User: The target is a toxin from Bacteroidota.

Target sequence: MPKYDFLISIKAKEDLQRIWEYTFENWSENQADDYYLSIVNKIEQICDHPFSGIDCDFIRAGYRKAWIKSHVIFYRLASNHTIEIIRILHQKQDVNPDLFL

Starting nanobody, numbered sequentially along the chain: QVQLQESGGGLVQAGGSLRLSCAVSGSISNILFTDWYRQAPGKQRELVASLNVLGITKYADSVKGRFTITRDNAKNTVYLQMNSLKPEDTAVYYCHARAKSRYNRDKIEKYWGQGTQVTVSS

Here is the predicted structure of the unmutated complex.
Amino acid sequence: MPKYDFLISIKAKEDLQRIWEYTFENWSENQADDYYLSIVNKIEQICDHPFSGIDCDFIRAGYRKAWIKSHVIFYRLASNHTIEIIRILHQKQDVNPDLFL
Amino acid sequence: QVQLQESGGGLVQAGGSLRLSCAVSGSISNILFTDWYRQAPGKQRELVASLNVLGITKYADSVKGRFTITRDNAKNTVYLQMNSLKPEDTAVYYCHARAKSRYNRDKIEKYWGQGTQVTVSS
Repeated sequence: MPKYDFLISIKAKEDLQRIWEYTFENWSENQADDYYLSIVNKIEQICDHPFSGIDCDFIRAGYRKAWIKSHVIFYRLASNHTIEIIRILHQKQDVNPDLFL
Repeated sequence: QVQLQESGGGLVQAGGSLRLSCAVSGSISNILFTDWYRQAPGKQRELVASLNVLGITKYADSVKGRFTITRDNAKNTVYLQMNSLKPEDTAVYYCHARAKSRYNRDKIEKYWGQGTQVTVSS
């Protein structure tokens, strides 16, 4: 029985679209699929262990982050046993609070 | 286990339209992508269009702007609308699904339909 469900924000869906398209255009469909699956699996791992991510207090209280390959998943715990996926950003991207408005 | 059944192929004049359907059954909640491939005689099978579970689409350059992939969740059916058809679109079209295994979360399983012939005459 999974402990948490998840929701993906509109911005995070756009992030995923860009990542998939970029990977497809620069490498291959198989690599884009594998990368997509790895992100989905990481989100499920977060749902199994919601506190496993690192606190991101400098962004906003309650936000956490977790790494998958070259990207960072930013998420928070919402009420009712739900994880909200806020953004999925490249690990080299400068991060500031405005990215989460 | 995912099962795919195509329909809607046939003979059409150049400039015409066809809509292919792919009825999807089985473990549909595990599907990550539903795709259309095609294979012309003597050529390699090529991706035509792809639609993932989040609604993200991808098209081959040769069909972009003419073909549209969509999904009807109520009917568990994926469509390929093919407009402005050209003789070079003649091929067997295959529905394809990429799904995670219900029994092994780290594996992707691939499923193929039987194929449907599309013939575009000049």

Every structure and outcome discussed here comes from computation, and none from experiment. The first round is V53N, in the binder's CDR2. What happens?

Model: Val53 has no contacts to speak of, since the starting design cannot be placed reliably on the target. The replacement scores far above the start and becomes the incumbent. Asn53 hydrogen-bonds to target Tyr36, and this polar link, which valine's side chain cannot make, probably helps fix the orientation.

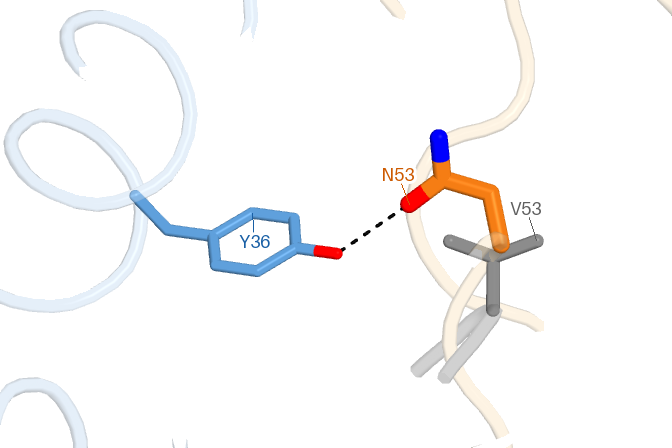
V53N near Tyr36, with the old side chain in gray, the new one in orange and target residues in blue. The close-ups each come from a single predicted structure, whose polar contacts are dashed; the discussion ignores those that don't recur across predictions.

User: What about K110F? Binder Lys110, in CDR3, hydrogen-bonds to target Asn30.

Model: It underperforms in silico, so lysine stays. Phe110 only grazes target Asn30 and Asp33. The ring seems to give up a hydrogen bond without finding anything greasy to rest on in this polar, acidic patch.

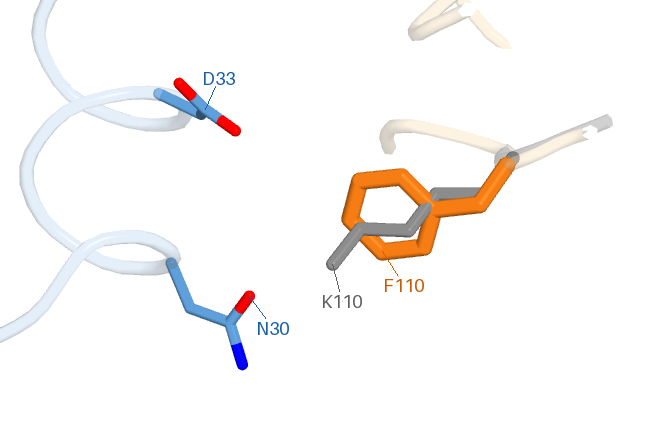
K110F beside target Asn30 and Asp33.

User: In CDR1, Leu32 lies against target Tyr36, Leu37 and Val40. How does L32Y fare?

Model: This replacement is computed to be unfavorable and is dropped. Tyr32 meets the same three residues. Binder Lys107 and Lys110 gain salt bridges to target Asp34 and Glu29, while binder Arg105 loses its bridge to target Glu44. The bulkier ring may shift the binder on a hydrophobic patch that leucine already fits.

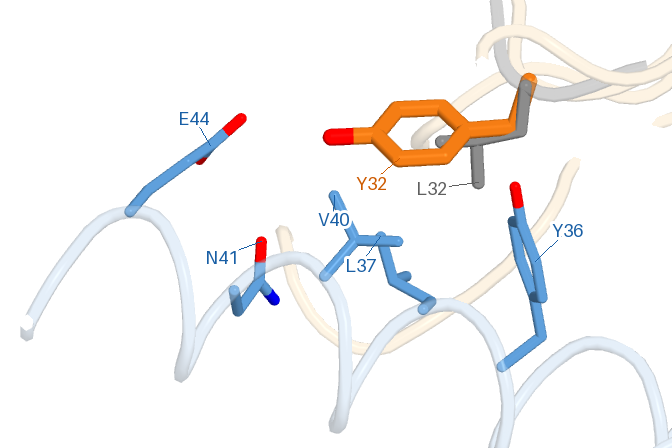
L32Y with target Tyr36, Leu37, Val40, Asn41 and Glu44.

User: And N53L, at the asparagine that hydrogen-bonds to target Tyr36?

Model: It is predicted to diminish binding sharply, and Asn53 remains. Leu53 rests on target Val40 and binder Leu54 reaches target Leu16, but the hydrogen bond is gone. Both valine and leucine trail asparagine here, which suggests that the polar link matters more than extra hydrophobic contact.

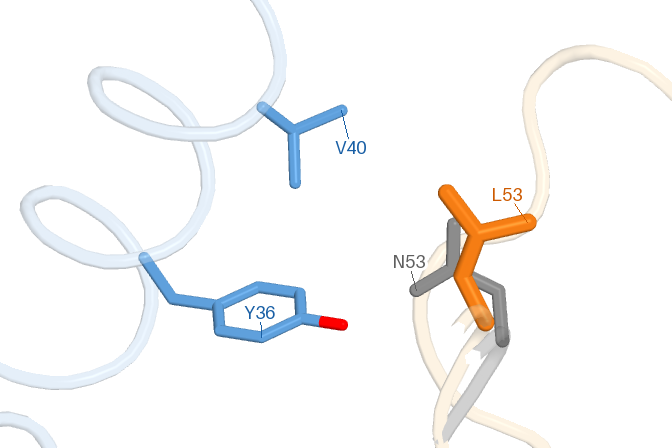
N53L near target Tyr36 and Val40.

User: Phe33, in CDR1, leans on target Tyr36. What does F33L do?

Model: It scores below the incumbent and is set aside. Leu33 touches target Trp20 and Tyr36, and binder Ile56 and Lys58 pick up target Leu16 and Phe24. However, binder Leu54 loses its backbone hydrogen bond to target Lys13. A flat ring probably seats better than a branched chain against this aromatic surface.

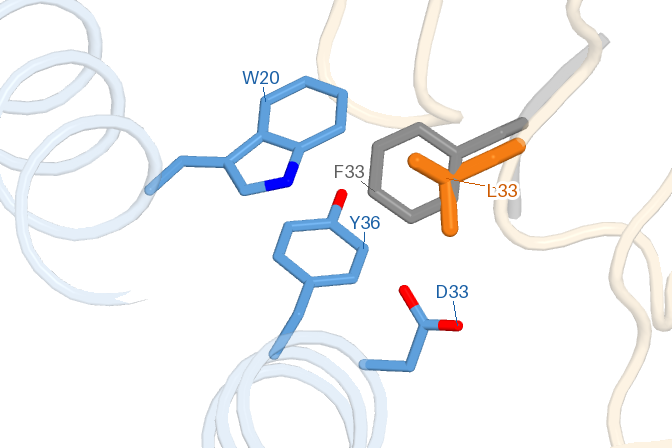
F33L with target Trp20, Asp33 and Tyr36.

User: CDR2's Asn52 both lies against target Tyr36 and hydrogen-bonds to it. What comes of N52M?

Model: The two score about level, so the incumbent stands. Met52 contacts target Trp20 and Tyr36 without the hydrogen bond. Binder Leu54 switches its backbone hydrogen bond from target Lys13 to Tyr36, binder Ile56 reaches target Leu16, and binder Leu32 leaves Tyr36. Flexible methionine may allow a rearrangement in which gains and losses cancel.

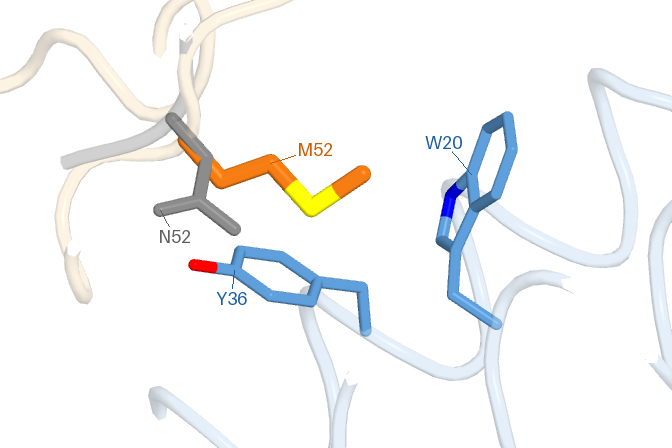
N52M beside target Trp20 and Tyr36.

User: Asp106, in CDR3, just brushes target Leu37 and Asn41. What about D106H?

Model: No real change in affinity is expected, and aspartate is kept. His106 brushes the same pair, so the position probably lies too near the edge for a ring to add anything.

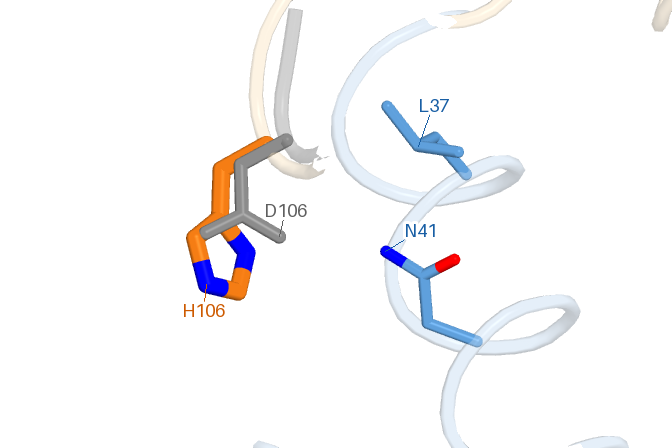
D106H near target Leu37 and Asn41.

User: Its neighbor Arg105 makes a salt bridge with target Glu44 and a backbone hydrogen bond to target Asn41. How does R105E do?

Model: It performs about the same in silico and is not adopted. Glu105 loses the salt bridge but keeps the backbone bond, which needs no particular side chain. The bridge may be dispensable because binder Lys100 also pairs with Glu44.

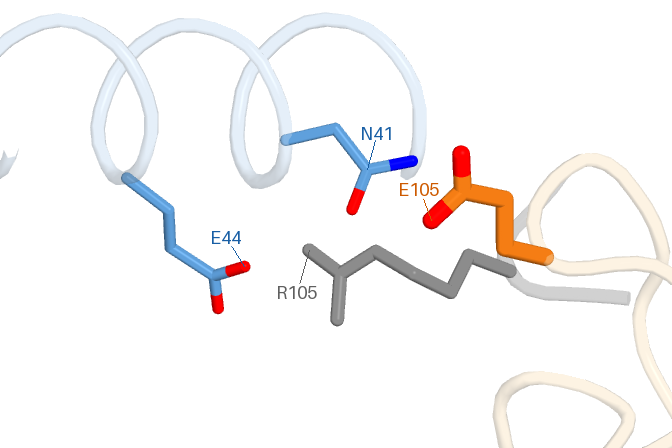
R105E with target Asn41 and Glu44.

User: That Lys100, in CDR3, also lies along target Leu37 and hydrogen-bonds to target Asn41. What happens with K100R?

Model: The replacement is expected to enhance affinity, and it joins V53N in the incumbent. Arg100 keeps the same three partners, so the contacts alone don't explain the gain. Its broad guanidinium group may engage target Asn41 and Glu44 together with better geometry than lysine's single amine.

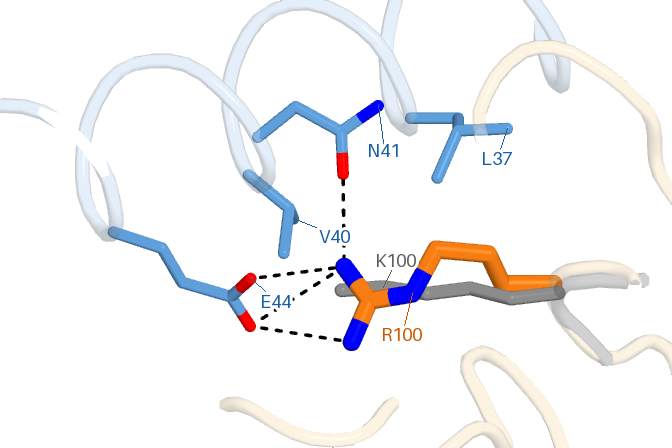
K100R with target Leu37, Val40, Asn41 and Glu44.

User: What about R100E, at the arginine now spanning target Leu37, Asn41 and Glu44?

Model: It is computed to be strongly unfavorable, so arginine stays. Glu100 retains only the contact with Leu37. Both polar links disappear, and placing a negative charge near target Glu44 probably adds repulsion.

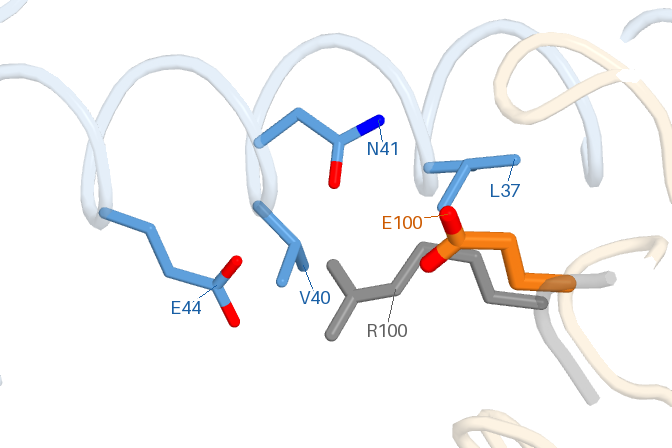
R100E with target Leu37, Val40, Asn41 and Glu44.

User: And R100S, starting from those same three contacts?

Model: This scores far below the incumbent and is discarded. Ser100 touches only target Leu37. Binder Leu54 also loses target Ile8, and binder Arg105 loses its bridge to target Glu44. Serine is neutral, so repulsion cannot be the whole story at this position; reach and positive charge appear to matter.

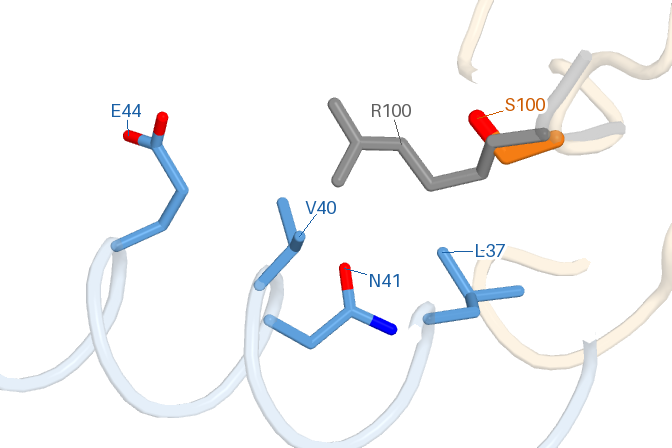
R100S with target Leu37, Val40, Asn41 and Glu44.

User: In the incumbent, Asp106 skims target Asp34, Leu37 and Asn41. What does D106Q do?

Model: Predicted binding is essentially unchanged, and so is the incumbent. Gln106 has only faint contact with Leu37 and Asn41. Removing the charge near target Asp34 brings no evident benefit, probably because the two hardly meet.

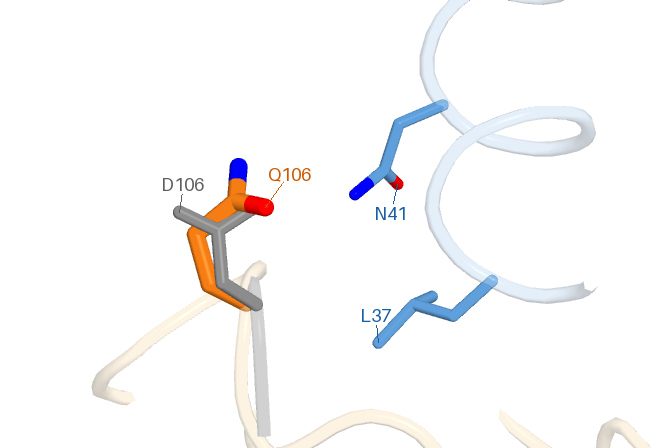
D106Q near target Leu37 and Asn41.

User: How about F33Y, which adds a hydroxyl to the ring resting on target Tyr36?

Model: It is expected to reduce affinity, so phenylalanine is retained. Tyr33 still rests on Tyr36 and adds a hydrogen bond to target Trp20, so the contacts don't account for the decline. Perhaps stripping water from the hydroxyl, or making room for it, costs more than the bond returns.

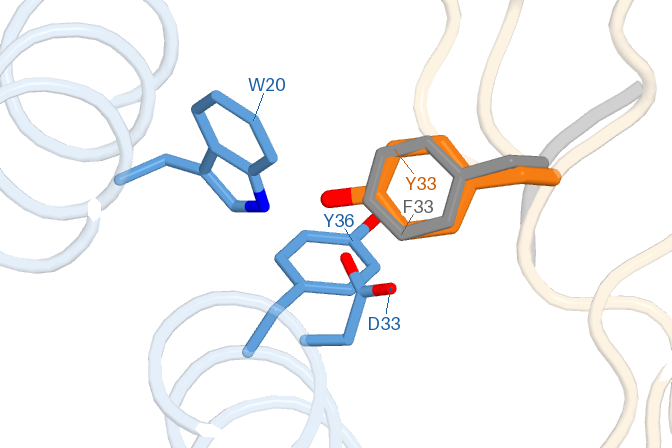
F33Y with target Trp20, Asp33 and Tyr36.

User: What does R100I do to the residue linking target Leu37, Asn41 and Glu44?

Model: It underperforms in silico by a wide margin and is not kept. Ile100 holds Leu37 but neither polar partner. Binder Ile56 gains target Leu16, while binder Leu32 loses target Tyr36 and binder Arg105 loses its backbone bond to target Asn41. As with glutamate and serine, touching Leu37 seems insufficient without a long, positively charged side chain.

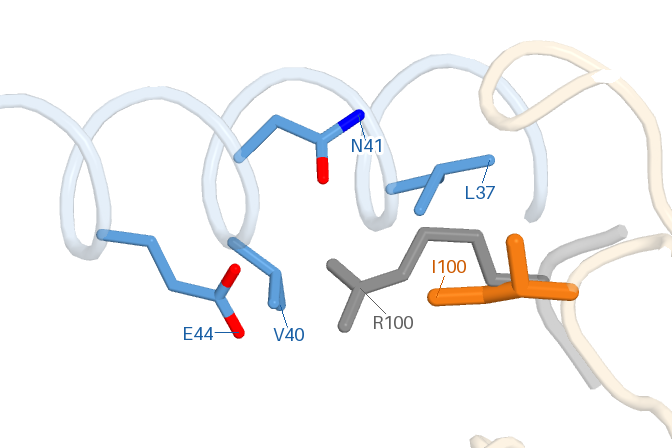
R100I with target Leu37, Val40, Asn41 and Glu44.

User: Asn52 still has its hydrogen bond and close contact with target Tyr36. How does N52E fare?

Model: The prediction is for diminished binding, which leaves asparagine in place. Glu52 touches Tyr36 but makes no hydrogen bond. Methionine loses that bond too without a net penalty, so the trouble may be a charge beside aromatic residues, with no new contacts to compensate.

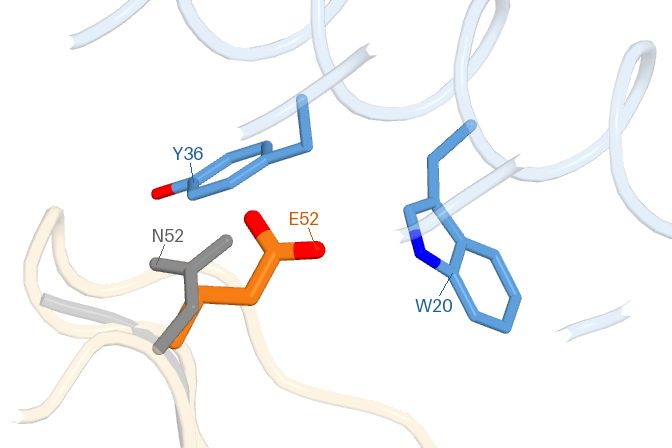
N52E beside target Trp20 and Tyr36.

User: Leu54, in CDR2, touches target Phe6, Ile8 and Tyr36, and its backbone hydrogen-bonds to target Lys13. What about L54F?

Model: It outperforms the incumbent in silico and is carried forward with V53N and K100R. Phe54 keeps Phe6, Ile8 and Tyr36 and also presses against target Lys13, Leu16 and Val40, although the backbone bond is lost. The larger ring probably fills this mostly hydrophobic hollow between strand and helices more completely.

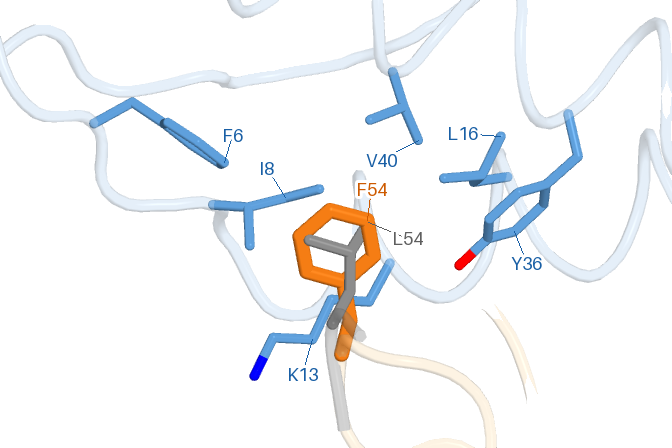
L54F among target Phe6, Ile8, Lys13, Leu16, Tyr36 and Val40.

User: With Asn52 still touching and hydrogen-bonding to target Tyr36, what comes of N52L?

Model: A large reduction in affinity is expected, and the replacement is dropped. Leu52 contacts target Trp20 and Tyr36 without a hydrogen bond. Binder Phe33, Ile56 and Lys58 gain target Asp33, Leu16 and Phe24, respectively, while binder Leu32 loses Tyr36. Unlike with methionine, no backbone bond to Tyr36 appears in compensation. Leucine's branching may be harder to accommodate, though the comparison is imperfect because position 54 now differs too.

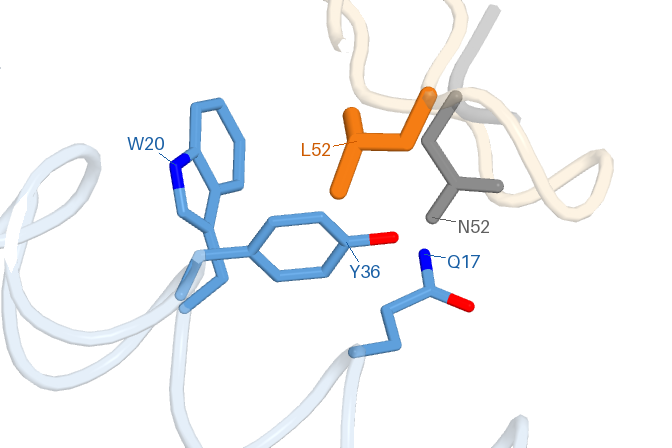
N52L with target Gln17, Trp20 and Tyr36.

User: What about D106N, at the aspartate lightly touching target Leu37 and Asn41?

Model: It is computed to be roughly neutral, and Asp106 stays. Asn106 makes the same glancing contacts. Together with histidine and glutamine, this suggests that the side chain contributes little here.

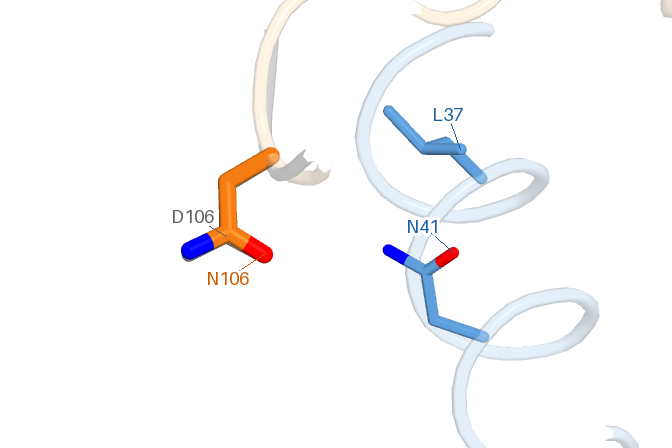
D106N near target Leu37 and Asn41.

User: Phe33 now sits against both target Trp20 and Tyr36. What does F33T do?

Model: It is predicted to diminish binding greatly, so the incumbent holds. Thr33 makes no lasting contact with the target. Binder Leu32 also loses target Val40, though binder Lys110 gains a salt bridge to target Asp33. Threonine is probably too short to reach the aromatic pair, which would explain a steeper fall than with leucine or tyrosine.

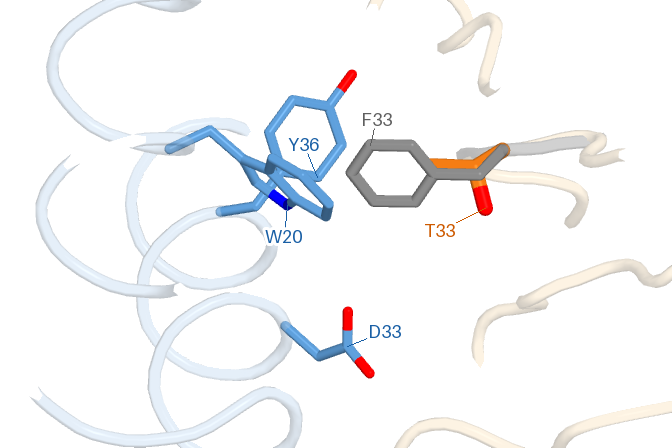
F33T with target Trp20, Asp33 and Tyr36.

User: Which design is best overall, and what does this target want from a binder?

Model: The best is V53N+L54F+K100R, which scores far above the start and has a confidently predicted interface.

Its sequence is: QVQLQESGGGLVQAGGSLRLSCAVSGSISNILFTDWYRQAPGKQRELVASLNNFGITKYADSVKGRFTITRDNAKNTVYLQMNSLKPEDTAVYYCHARARSRYNRDKIEKYWGQGTQVTVSS

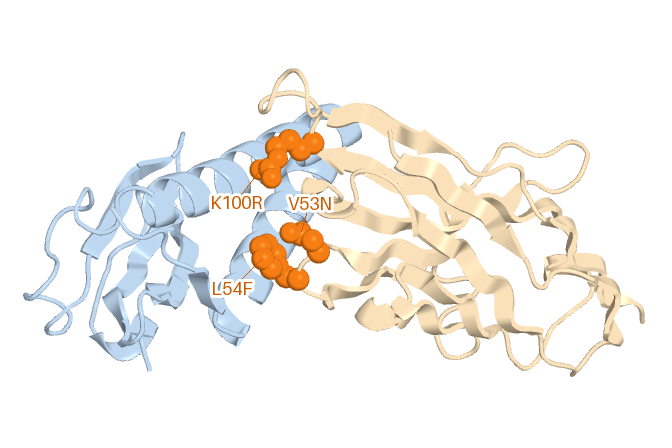
The whole final complex, with the target in pale blue, the binder in pale orange and the side chains that differ from the start as orange spheres.

The predictions favor a binder built around target Tyr36. Small amides at binder positions 52 and 53 hydrogen-bond to it, although methionine is tolerated at 52 alongside Leu54. Hydrophobic side chains surround it: leucine at 32, also covering target Leu37 and Val40; phenylalanine at 33, against target Trp20; and phenylalanine at 54, reaching target Phe6, Ile8 and Leu16.

From CDR3, the predictions favor positive charge facing the target's acidic residues. Position 100 needs a long basic side chain, preferably arginine, to engage target Asn41 and Glu44. Binder Lys110 pairs with target Glu29 and Asn30. Binder Arg98 bridges to target Glu29 and Asp33, and binder Ile56 and Ile108 add packing, but these three are untested. Positions 105 and 106 tolerate the replacements tried.

The predictions argue against an acidic or neutral residue at 100, hydrophobic replacements at 53 or 110, leucine or glutamate at 52, tyrosine at 32 or 33, and a smaller, non-aromatic side chain at 33.